Fitting a nanobody to a Lachnospiraceae toxin

The site on this Lachnospiraceae toxin poses a problem of mixed chemistry. Its strands carry leucine, isoleucine and phenylalanine side chains, while the surrounding loops mix further nonpolar groups with lysines and other polar residues. A nanobody has to cover the greasy surface without stripping water from polar groups it cannot pair with.

Target sequence: MEVIIIKSTKDDIQFSTGYLMLDLDYDTSDIVERLKELTLAEYSETLIDKDDSNPPLLFVFGKSIDNKLVYIKLKIKGNTSKKILCLSFHYARHNMNFPYK

Starting nanobody: EVQLLESGGGEVQPGGSLRLSCAASGFTFSSSIMSWYRQAPGKQREWVSTILNSDSTAYAESVKGRFTISRDNAKNTLYLQMSSLRAEDTAVYYCAKLIPAPVIFEDDFSLFYYWGQGTLVTVKP

Predicted complex (target, then binder):
Amino acid sequence: MEVIIIKSTKDDIQFSTGYLMLDLDYDTSDIVERLKELTLAEYSETLIDKDDSNPPLLFVFGKSIDNKLVYIKLKIKGNTSKKILCLSFHYARHNMNFPYK
Amino acid sequence: EVQLLESGGGEVQPGGSLRLSCAASGFTFSSSIMSWYRQAPGKQREWVSTILNSDSTAYAESVKGRFTISRDNAKNTLYLQMSSLRAEDTAVYYCAKLIPAPVIFEDDFSLFYYWGQGTLVTVKP
């Protein structure tokens, strides 16, 4: 199993992965540990990746870390060799819905 | 208990059309995310199409423009309209209900879906 943290774009500084990592004193292993702790109750929604259809599904979770809501977006790649791409791990811009909570 | 039953498979000539159906029960169909997958002989199961609970749709590149996913919430039925069929579309087609689970530690993606039994589509060479 492999986890890749993607930091491909910089929008508002306070909603970037880099900002979160500095604010929480996180390295990538801390992010991986939080991903391991995800539950069904933290699932929020599934999105279609309009830019990359291979594979097209994105899974969105919300996790409370230090009383702040963290937006997490994952893509799962691979058939025989699973890869988890963490496309987003940053403080949430908006409230989130949790259909299995 | 979740139940998914596919139908509508059969033999077709290249360029032909088929409509697959998936009768669903045991869950709130209208709020669910539904997918079609397929498995050709000797290959791994591959994603074909998904319809979100918002009715937004996505397709694998290999079927885009040829296949249309839809659903009828009043009948609890998922559809896959297939057209311009090719030999490489020959496979067992599976209806799937998405169950989002923490994915990091699971090696078997089937744990993220309830699956039907499948329906065979054969496109003659």
């Amino acid at each position: 199993m492999e986890v890749i943290i993607i930091k491909s774009t910089k929008d508002d500084i306070q909603f970037s992965t880099g900002y979160l990592m500095l604010d929480l004193d996180y390295d990538t292993s801390d992010i991986v540990e939080r991903l391991k702790e995800l539950t069904l109750a933290e699932y929020s929604e599934t999105l279609i990746d309009k830019d990359d259809s291979n594979p097209p599904l994105l899974f969105v979770f919300g996790k409370s870390i230090d009383n702040k809501l963290v937006y997490i977006k994952l893509k799962i790649k691979g058939n025989t060799s699973k890869k988890i791409l963490c496309l987003s791990f940053h403080y949430a811009r908006h409230n989130m819905n949790f259909p299995y909570k | 208990e979740v139940q998914l039953l596919e139908s509508g498979g059969g033999e077709v000539q290249p360029g032909g059309s088929l409509r697959l159906s998936c009768a669903a029960s045991g869950f709130t169909f209208s709020s669910s995310i539904m997918s079609w997958y397929r498995q050709a002989p000797g290959k791994q199961r591959e994603w074909v199409s998904t319809i979100l609970n918002s009715d937004s749709t996505a397709y694998a590149e290999s079927v885009k423009g040829r296949f249309t996913i839809s659903r009828d919430n009043a009948k609890n039925t998922l559809y896959l309209q297939m057209s311009s069929l090719r030999a490489e579309d020959t496979a067992v087609y599976y209806c799937a209900k998405l169950i989002p689970a923490p994915v990091i530690f699971e090696d078997d993606f089937s744990l993220f879906y309830y699956w039907g039994q499948g329906t065979l589509v054969t496109v003659k060479p």

Residues are numbered sequentially along each chain, not by an antibody scheme. All structures here are computed, and each gain or loss in binding is a prediction rather than a measurement. Every step alters the current lead, the best design so far, and is compared with it.

1. P100->I, I104->F and D108->N, all in the binder's CDR3 loop, are together predicted to improve binding. Isoleucine keeps proline's contacts with target L40 and Y43 but loses target Y100, and F104 gives up target L35 and I84. Position 108, previously unengaged, now hydrogen-bonds to the backbone of target K36 and L38. An amide can donate hydrogen bonds where aspartate cannot, which may help, but the pose also shifts and no substitution is isolated. All three are carried forward.

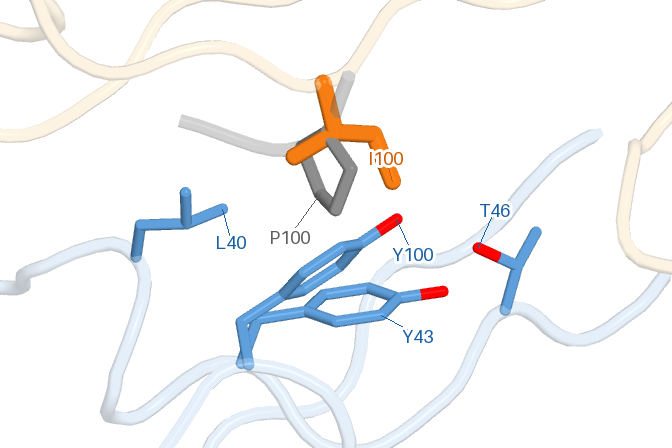
P100->I, with the old side chain in gray, the new one in orange and target L40, Y43, T46 and Y100 in blue. Throughout, dashed lines are the polar contacts of just the one model drawn; the discussion ignores those that don't recur across predictions.

2. Combining I100->P, F104->L and F109->V is predicted to impair binding. In a shifted pose, proline trades target L40 for target Y100, and L104 reaches target L35 and K36. The ring of binder F109 lies against target L38, T39 and F61, whereas valine only grazes target G78 and N79. Losing that broad nonpolar contact may contribute, and the current lead stays.

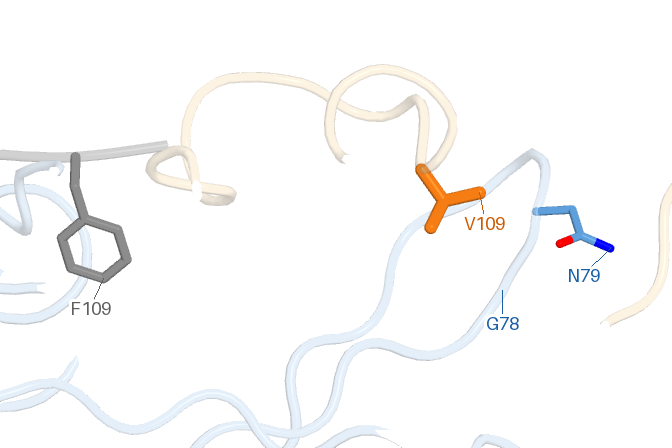
F109->V near target G78 and N79, with the old binder superimposed on the new pose.

3. The set S56->E, V103->I, F104->L and E106->A is predicted to improve binding. In CDR2, serine hardly reaches target I48, while the longer glutamate rests against it and forms a salt bridge with target K50. The three CDR3 positions have no steady contact before or after, although binder I100 gains target F59. The charge pair is a plausible cause, untested alone. All four substitutions join the current lead.

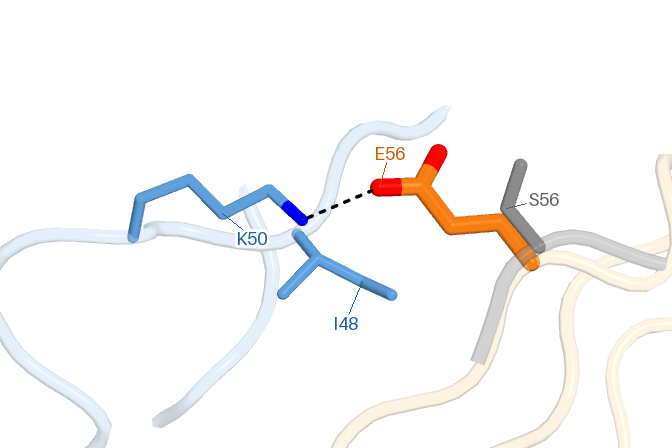
S56->E with target I48 and K50.

4. On its own, S110->F in CDR3 is predicted to impair binding. Serine lightly touches target K82, and phenylalanine only brushes target I76. The large ring apparently finds little to bury itself against, and it is not kept.

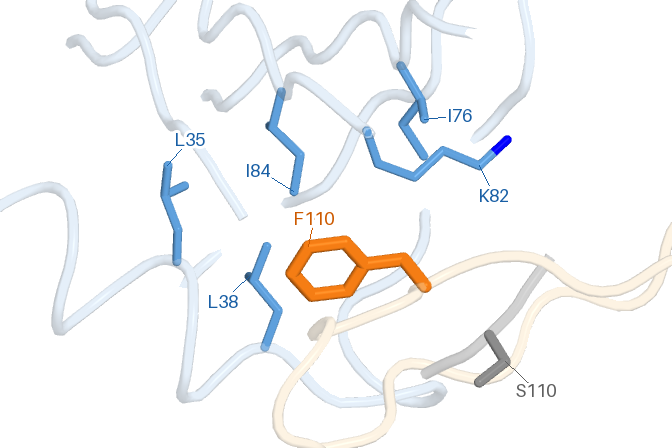
S110->F with target L35, L38, I76, K82 and I84.

5. A58->M in CDR2, with I100->V and A101->G in CDR3, is predicted to impair binding severely. In the current lead, A58 meets target I48, and I100 covers target L40, Y43 and F59. The variant cannot be placed reliably on the target, so crowding by methionine or a loop loosened by glycine remain guesses.

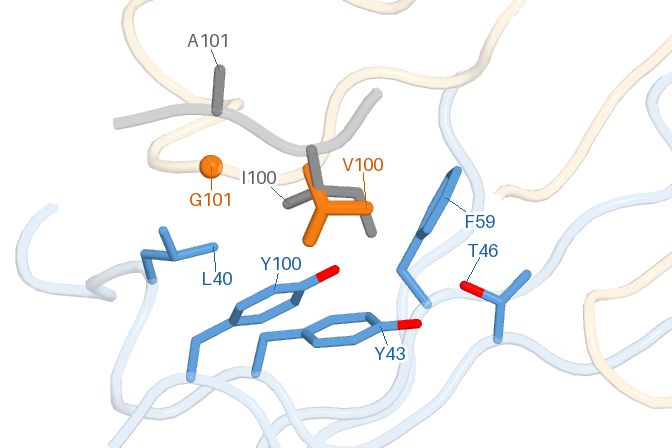
I100->V and A101->G with target L40, Y43, T46, F59 and Y100.

6. Trimming one carbon from CDR1 with I33->V is predicted to improve binding. Both side chains contact target T46, but the pose moves. Binder I100 and L111 leave target F59, while binder I103 settles against target F59 and I76 and makes a backbone hydrogen bond to target K82. The smaller residue seems to act indirectly, by letting CDR3 sit differently. V33 enters the current lead.

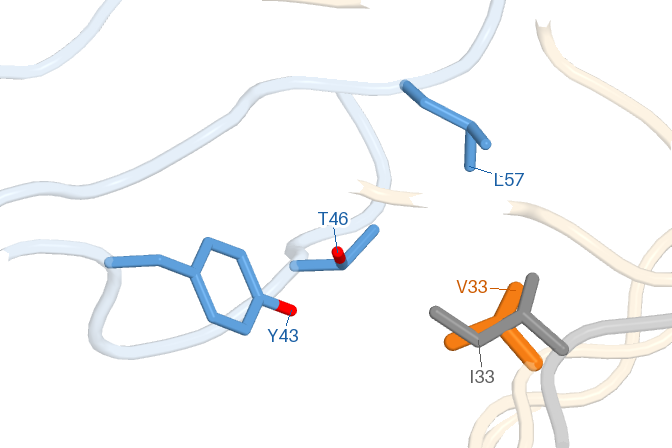
I33->V with target Y43, T46 and L57.

7. Together, D55->G, E56->D, I100->P and D107->F are predicted to impair binding greatly. The shorter acid at 56 loses the salt bridge to target K50, and proline retains target Y43 but not target L40 or Y100. Binder position 55 stays unengaged. F107 finds target M1 and K36, which apparently cannot offset these losses and the release of binder I103 as the pose shifts.

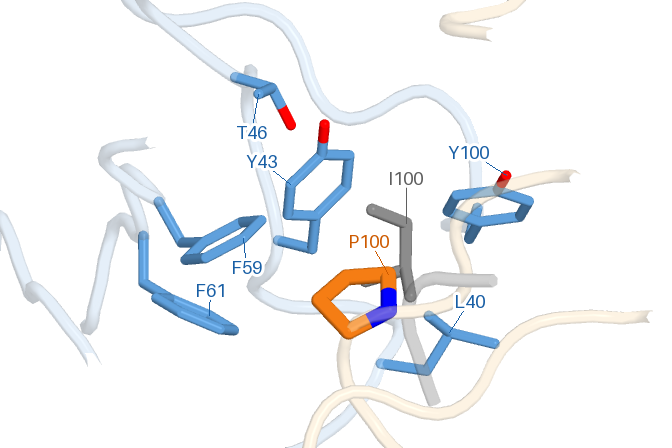
I100->P with target L40, Y43, T46, F59, F61 and Y100.

8. F109->Y adds a hydroxyl to CDR3 and is predicted to impair binding sharply. By now the phenylalanine has no steady target contact, whereas tyrosine reaches target I76. However, the pose changes, parting binder I100 from target Y100, binder A101 from target L40 and binder I103 from target F59. A new contact can apparently cost more elsewhere than it earns.

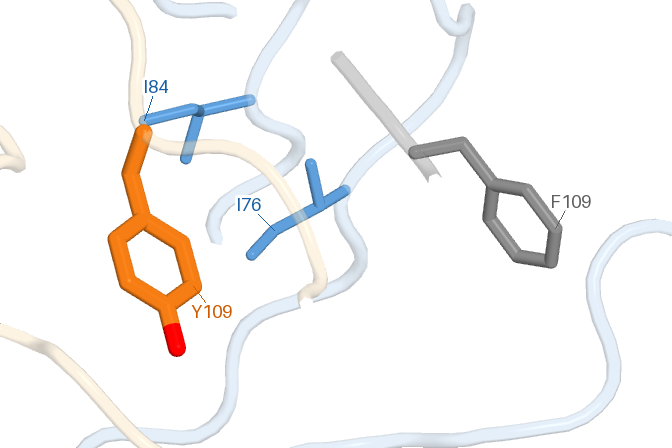
F109->Y near target I76 and I84, with the old binder overlaid on the new pose.

9. The single substitution A101->P is predicted to impair binding. Alanine sits against target L40, which proline only skims, and in the altered pose binder I103 leaves target F59 and I76. Proline restricts the backbone and removes its amide hydrogen, either of which could disturb this stretch of CDR3.

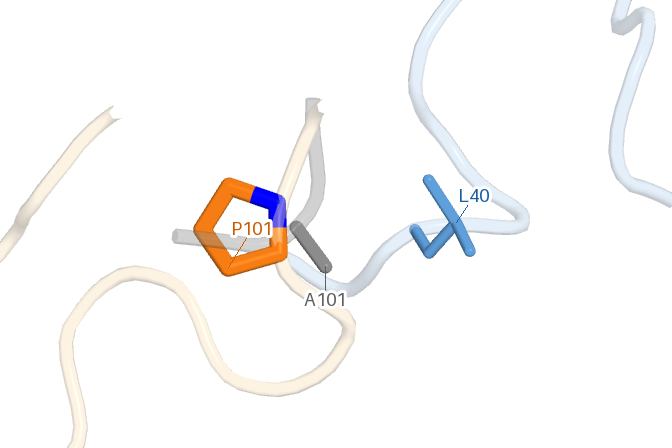
A101->P beside target L40.

10. When A101->P comes with D107->T and F112->L, the set is predicted to impair binding. Contact with target L40 again weakens at 101, T107 has no steady partner, and leucine loses the contact that F112 makes with target I76. The shifted binder gains a backbone hydrogen bond from P102 to target L40, but loses the one from I103 to target K82, seemingly a poor exchange overall.

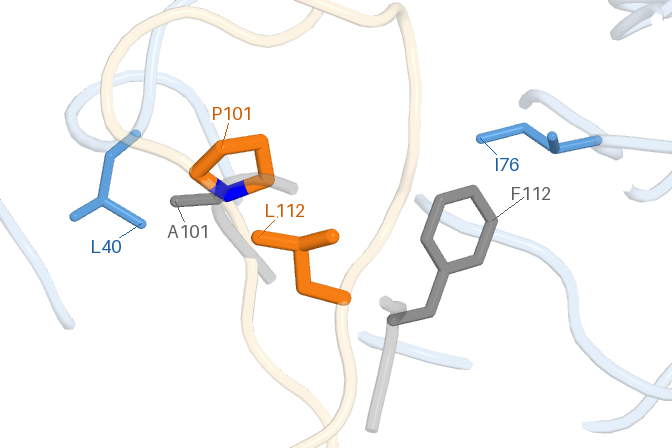
A101->P and F112->L with target L40 and I76.

11. Enlarging three side chains through T50->M, I103->Y and L104->W is predicted to impair binding heavily. In CDR2, methionine gains contact with target I48, P56 and L57. In CDR3, tyrosine keeps none of isoleucine's contacts, and tryptophan meets target F59 and F61 but loses leucine's hold on target L38 and T39. Both positions forfeit backbone hydrogen bonds to target K82, suggesting that rings fit poorly here.

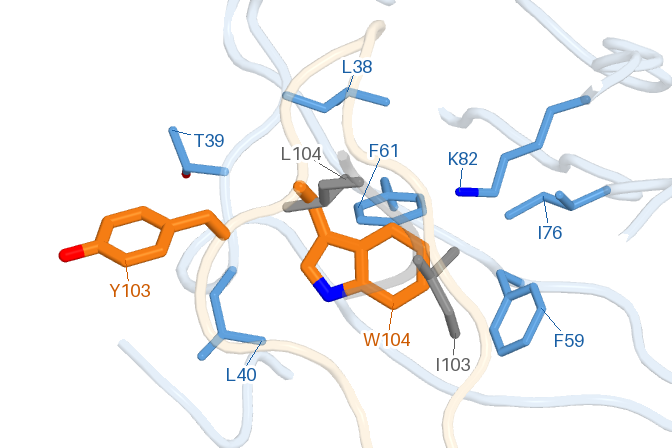
L104->W and I103->Y with target L38, T39, L40, F59, F61, I76 and K82.

12. Taken alone, D107->T is predicted to impair binding by a wide margin. Aspartate only skirts target T80 and K82, and threonine has no steady contact. The pose shifts, and binder I100, A101 and I103 each lose a partner. The acid may help orient CDR3 through attraction to the lysine, but its direct contacts do not explain so large an effect.

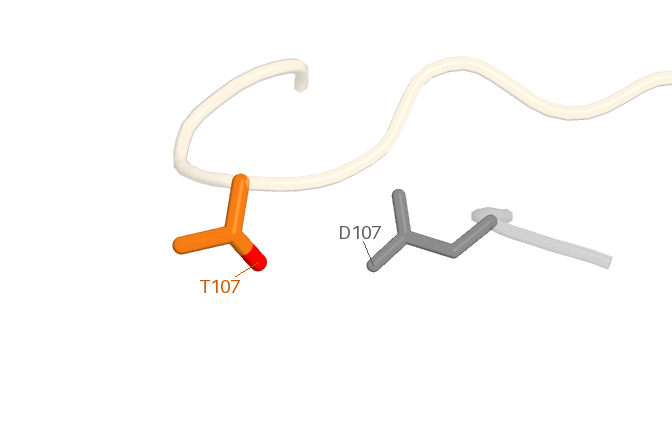
D107->T, with the old binder laid over the new pose and no target residue near enough to draw.

13. T57->R, P102->S, L104->I and Y113->L are jointly predicted to impair binding severely. Binder positions 57, 102 and 113 have only marginal contacts to begin with. L104, however, nestles against target L38, T39 and F61, while isoleucine merely grazes L38 and F61 in a shifted pose. Branching nearer the backbone may spoil the fit, though losing proline could also reshape the loop.

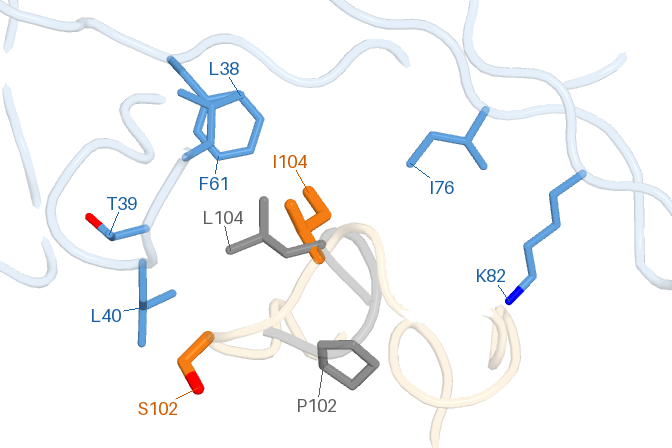
L104->I and P102->S with target L38, T39, L40, F61, I76 and K82.

14. In CDR3, F105->I is predicted to impair binding greatly. Phenylalanine scarcely touches target K82, and isoleucine gains target M1. Yet the pose moves, and binder I103 loses both target F59 and its hydrogen bond to target K82. The ring may therefore matter for the loop's shape more than for direct contact.

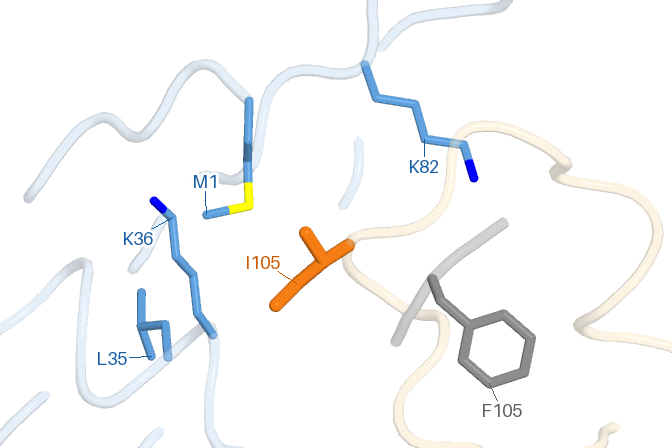
F105->I with target M1, L35, K36 and K82.

15. The CDR3 substitutions I100->P, P102->G, A106->Y and N108->T are predicted to impair binding sharply. As the pose shifts, P100 exchanges target L40 and Y100 for target F59, and Y106 lacks alanine's backbone hydrogen bond to target K82. G102 makes only glancing contacts, and position 108 has no steady partner either way. Relocating a proline and adding a glycine probably changes the loop's path.

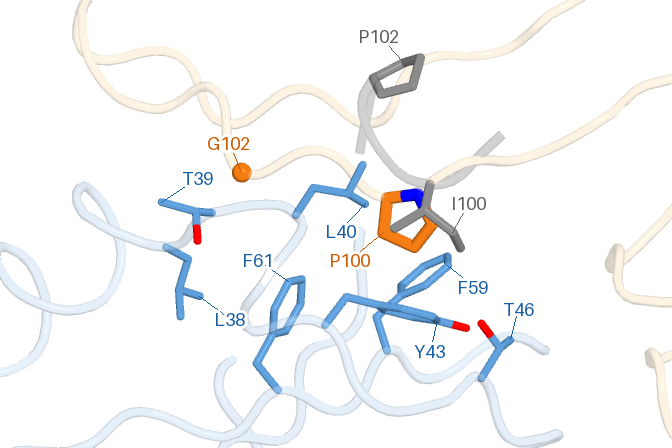
I100->P and P102->G with target L38, T39, L40, Y43, T46, F59 and F61.

16. Introducing T57->P, A101->R, A106->V and D107->E is predicted to impair binding heavily. Arginine loses alanine's contact with target L40, a nonpolar partner ill suited to a charge, and V106 loses the hydrogen bond to target K82. P57 and E107 make little or no contact. Binder I103 also loses its bond to that lysine, so the damage appears to be spread along the loop.

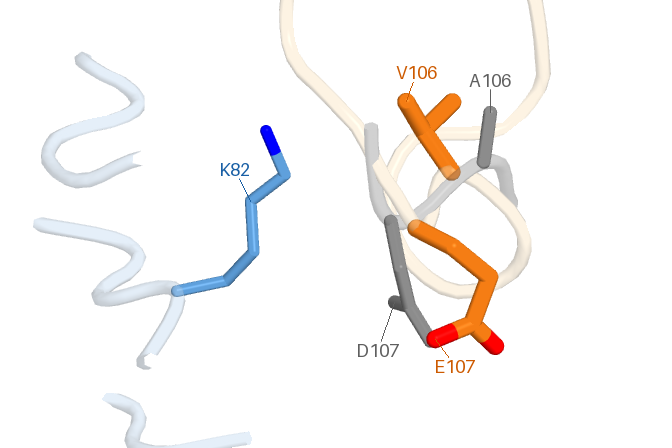
D107->E and A106->V near target K82.

17. A58->T, I103->V and L104->V, made together, are predicted to impair binding severely. Threonine preserves the contact with target I48, but the pose shifts and neither valine holds the target steadily. Shorter side chains may be unable to reach target F59, F61 and I76 while the backbone stays bonded to target K82.

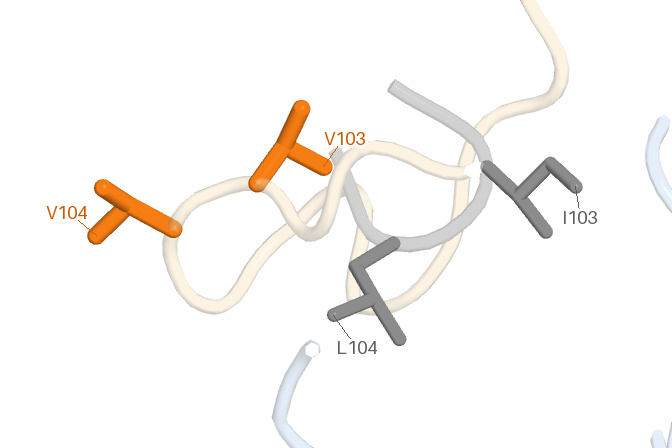
L104->V and I103->V, with the old binder superimposed on the new pose and no target residue close enough to show.

18. By itself, L104->Y is predicted to impair binding greatly. Leucine's contacts with target L38, T39 and F61 disappear, along with its backbone hydrogen bond to target K82, and binder F109 takes over target L38 and F61 in a new pose. This step isolates position 104 and suggests that a bulky ring with a polar tip does not suit that nonpolar patch.

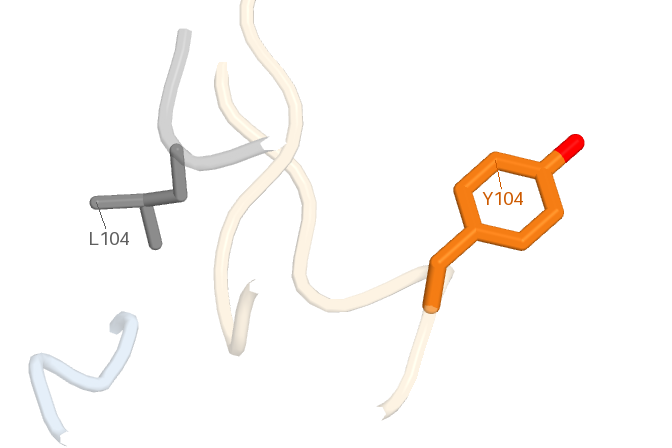
L104->Y, with the old binder overlaid on the new pose and no target residue within drawing range.

19. The combination T50->L, L98->T, P102->D and A106->E is predicted to impair binding sharply. In the current lead, L98 lies against target T46 and F59, and A106 hydrogen-bonds to target K82. No trustworthy arrangement emerges for the variant, so contacts cannot show whether the lost leucine, the added acids or the bulk at 50 is responsible.

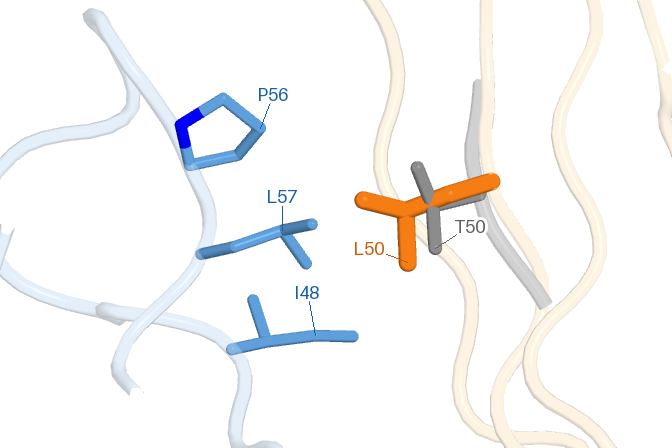
T50->L with target I48, P56 and L57.

The best design is the one from step 6, which differs from the start by I33->V, S56->E, P100->I, V103->I, I104->L, E106->A and D108->N. It is predicted to bind far better than the starting nanobody, and its interface is modelled with confidence.

Final sequence: EVQLLESGGGEVQPGGSLRLSCAASGFTFSSSVMSWYRQAPGKQREWVSTILNSDETAYAESVKGRFTISRDNAKNTLYLQMSSLRAEDTAVYYCAKLIIAPILFADNFSLFYYWGQGTLVTVKP

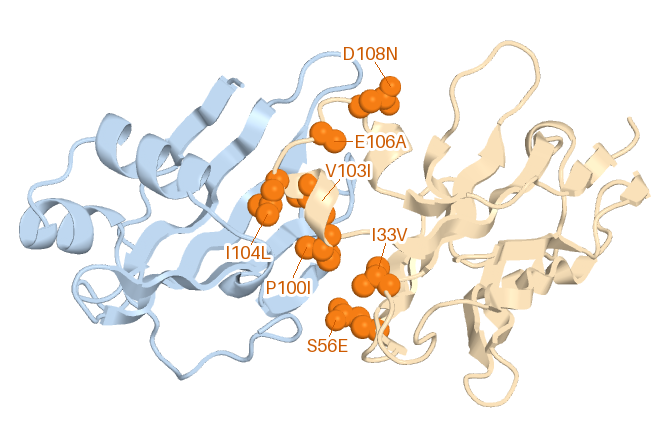
The whole final complex, with the target in pale blue, the binder in pale orange and side chains that differ from the start as orange spheres.

The predictions favor a CDR3 that lays aliphatic side chains across the target's nonpolar surface. Binder I100 covers target L40, Y43 and Y100, the small A101 adjoins target L40, I103 meets target F59 and I76, and L104 fits against target L38, T39 and F61. Binder L98 and F112 add to the cover of target F59 and I76, while the backbone at binder 103, 104 and 106 hydrogen-bonds to target K82.

Outside CDR3, they favor valine at binder 33 beside target T46, and a glutamate at 56 long enough to reach target K50. Binder L52 and A58 also rest on target I48, and framework W47 lies against target S53 and P56.

Single substitutions argue against proline at binder 101, tyrosine at 104 or 109, isoleucine at 105, threonine at 107 and phenylalanine at 110. Combined substitutions caution, less directly, against proline at 100 and against enlarging or shortening I103 and L104. Above all, the predictions favor preserving the way CDR3 sits, which appears to depend even on binder residues such as F105, D107 and F109 that make little direct contact.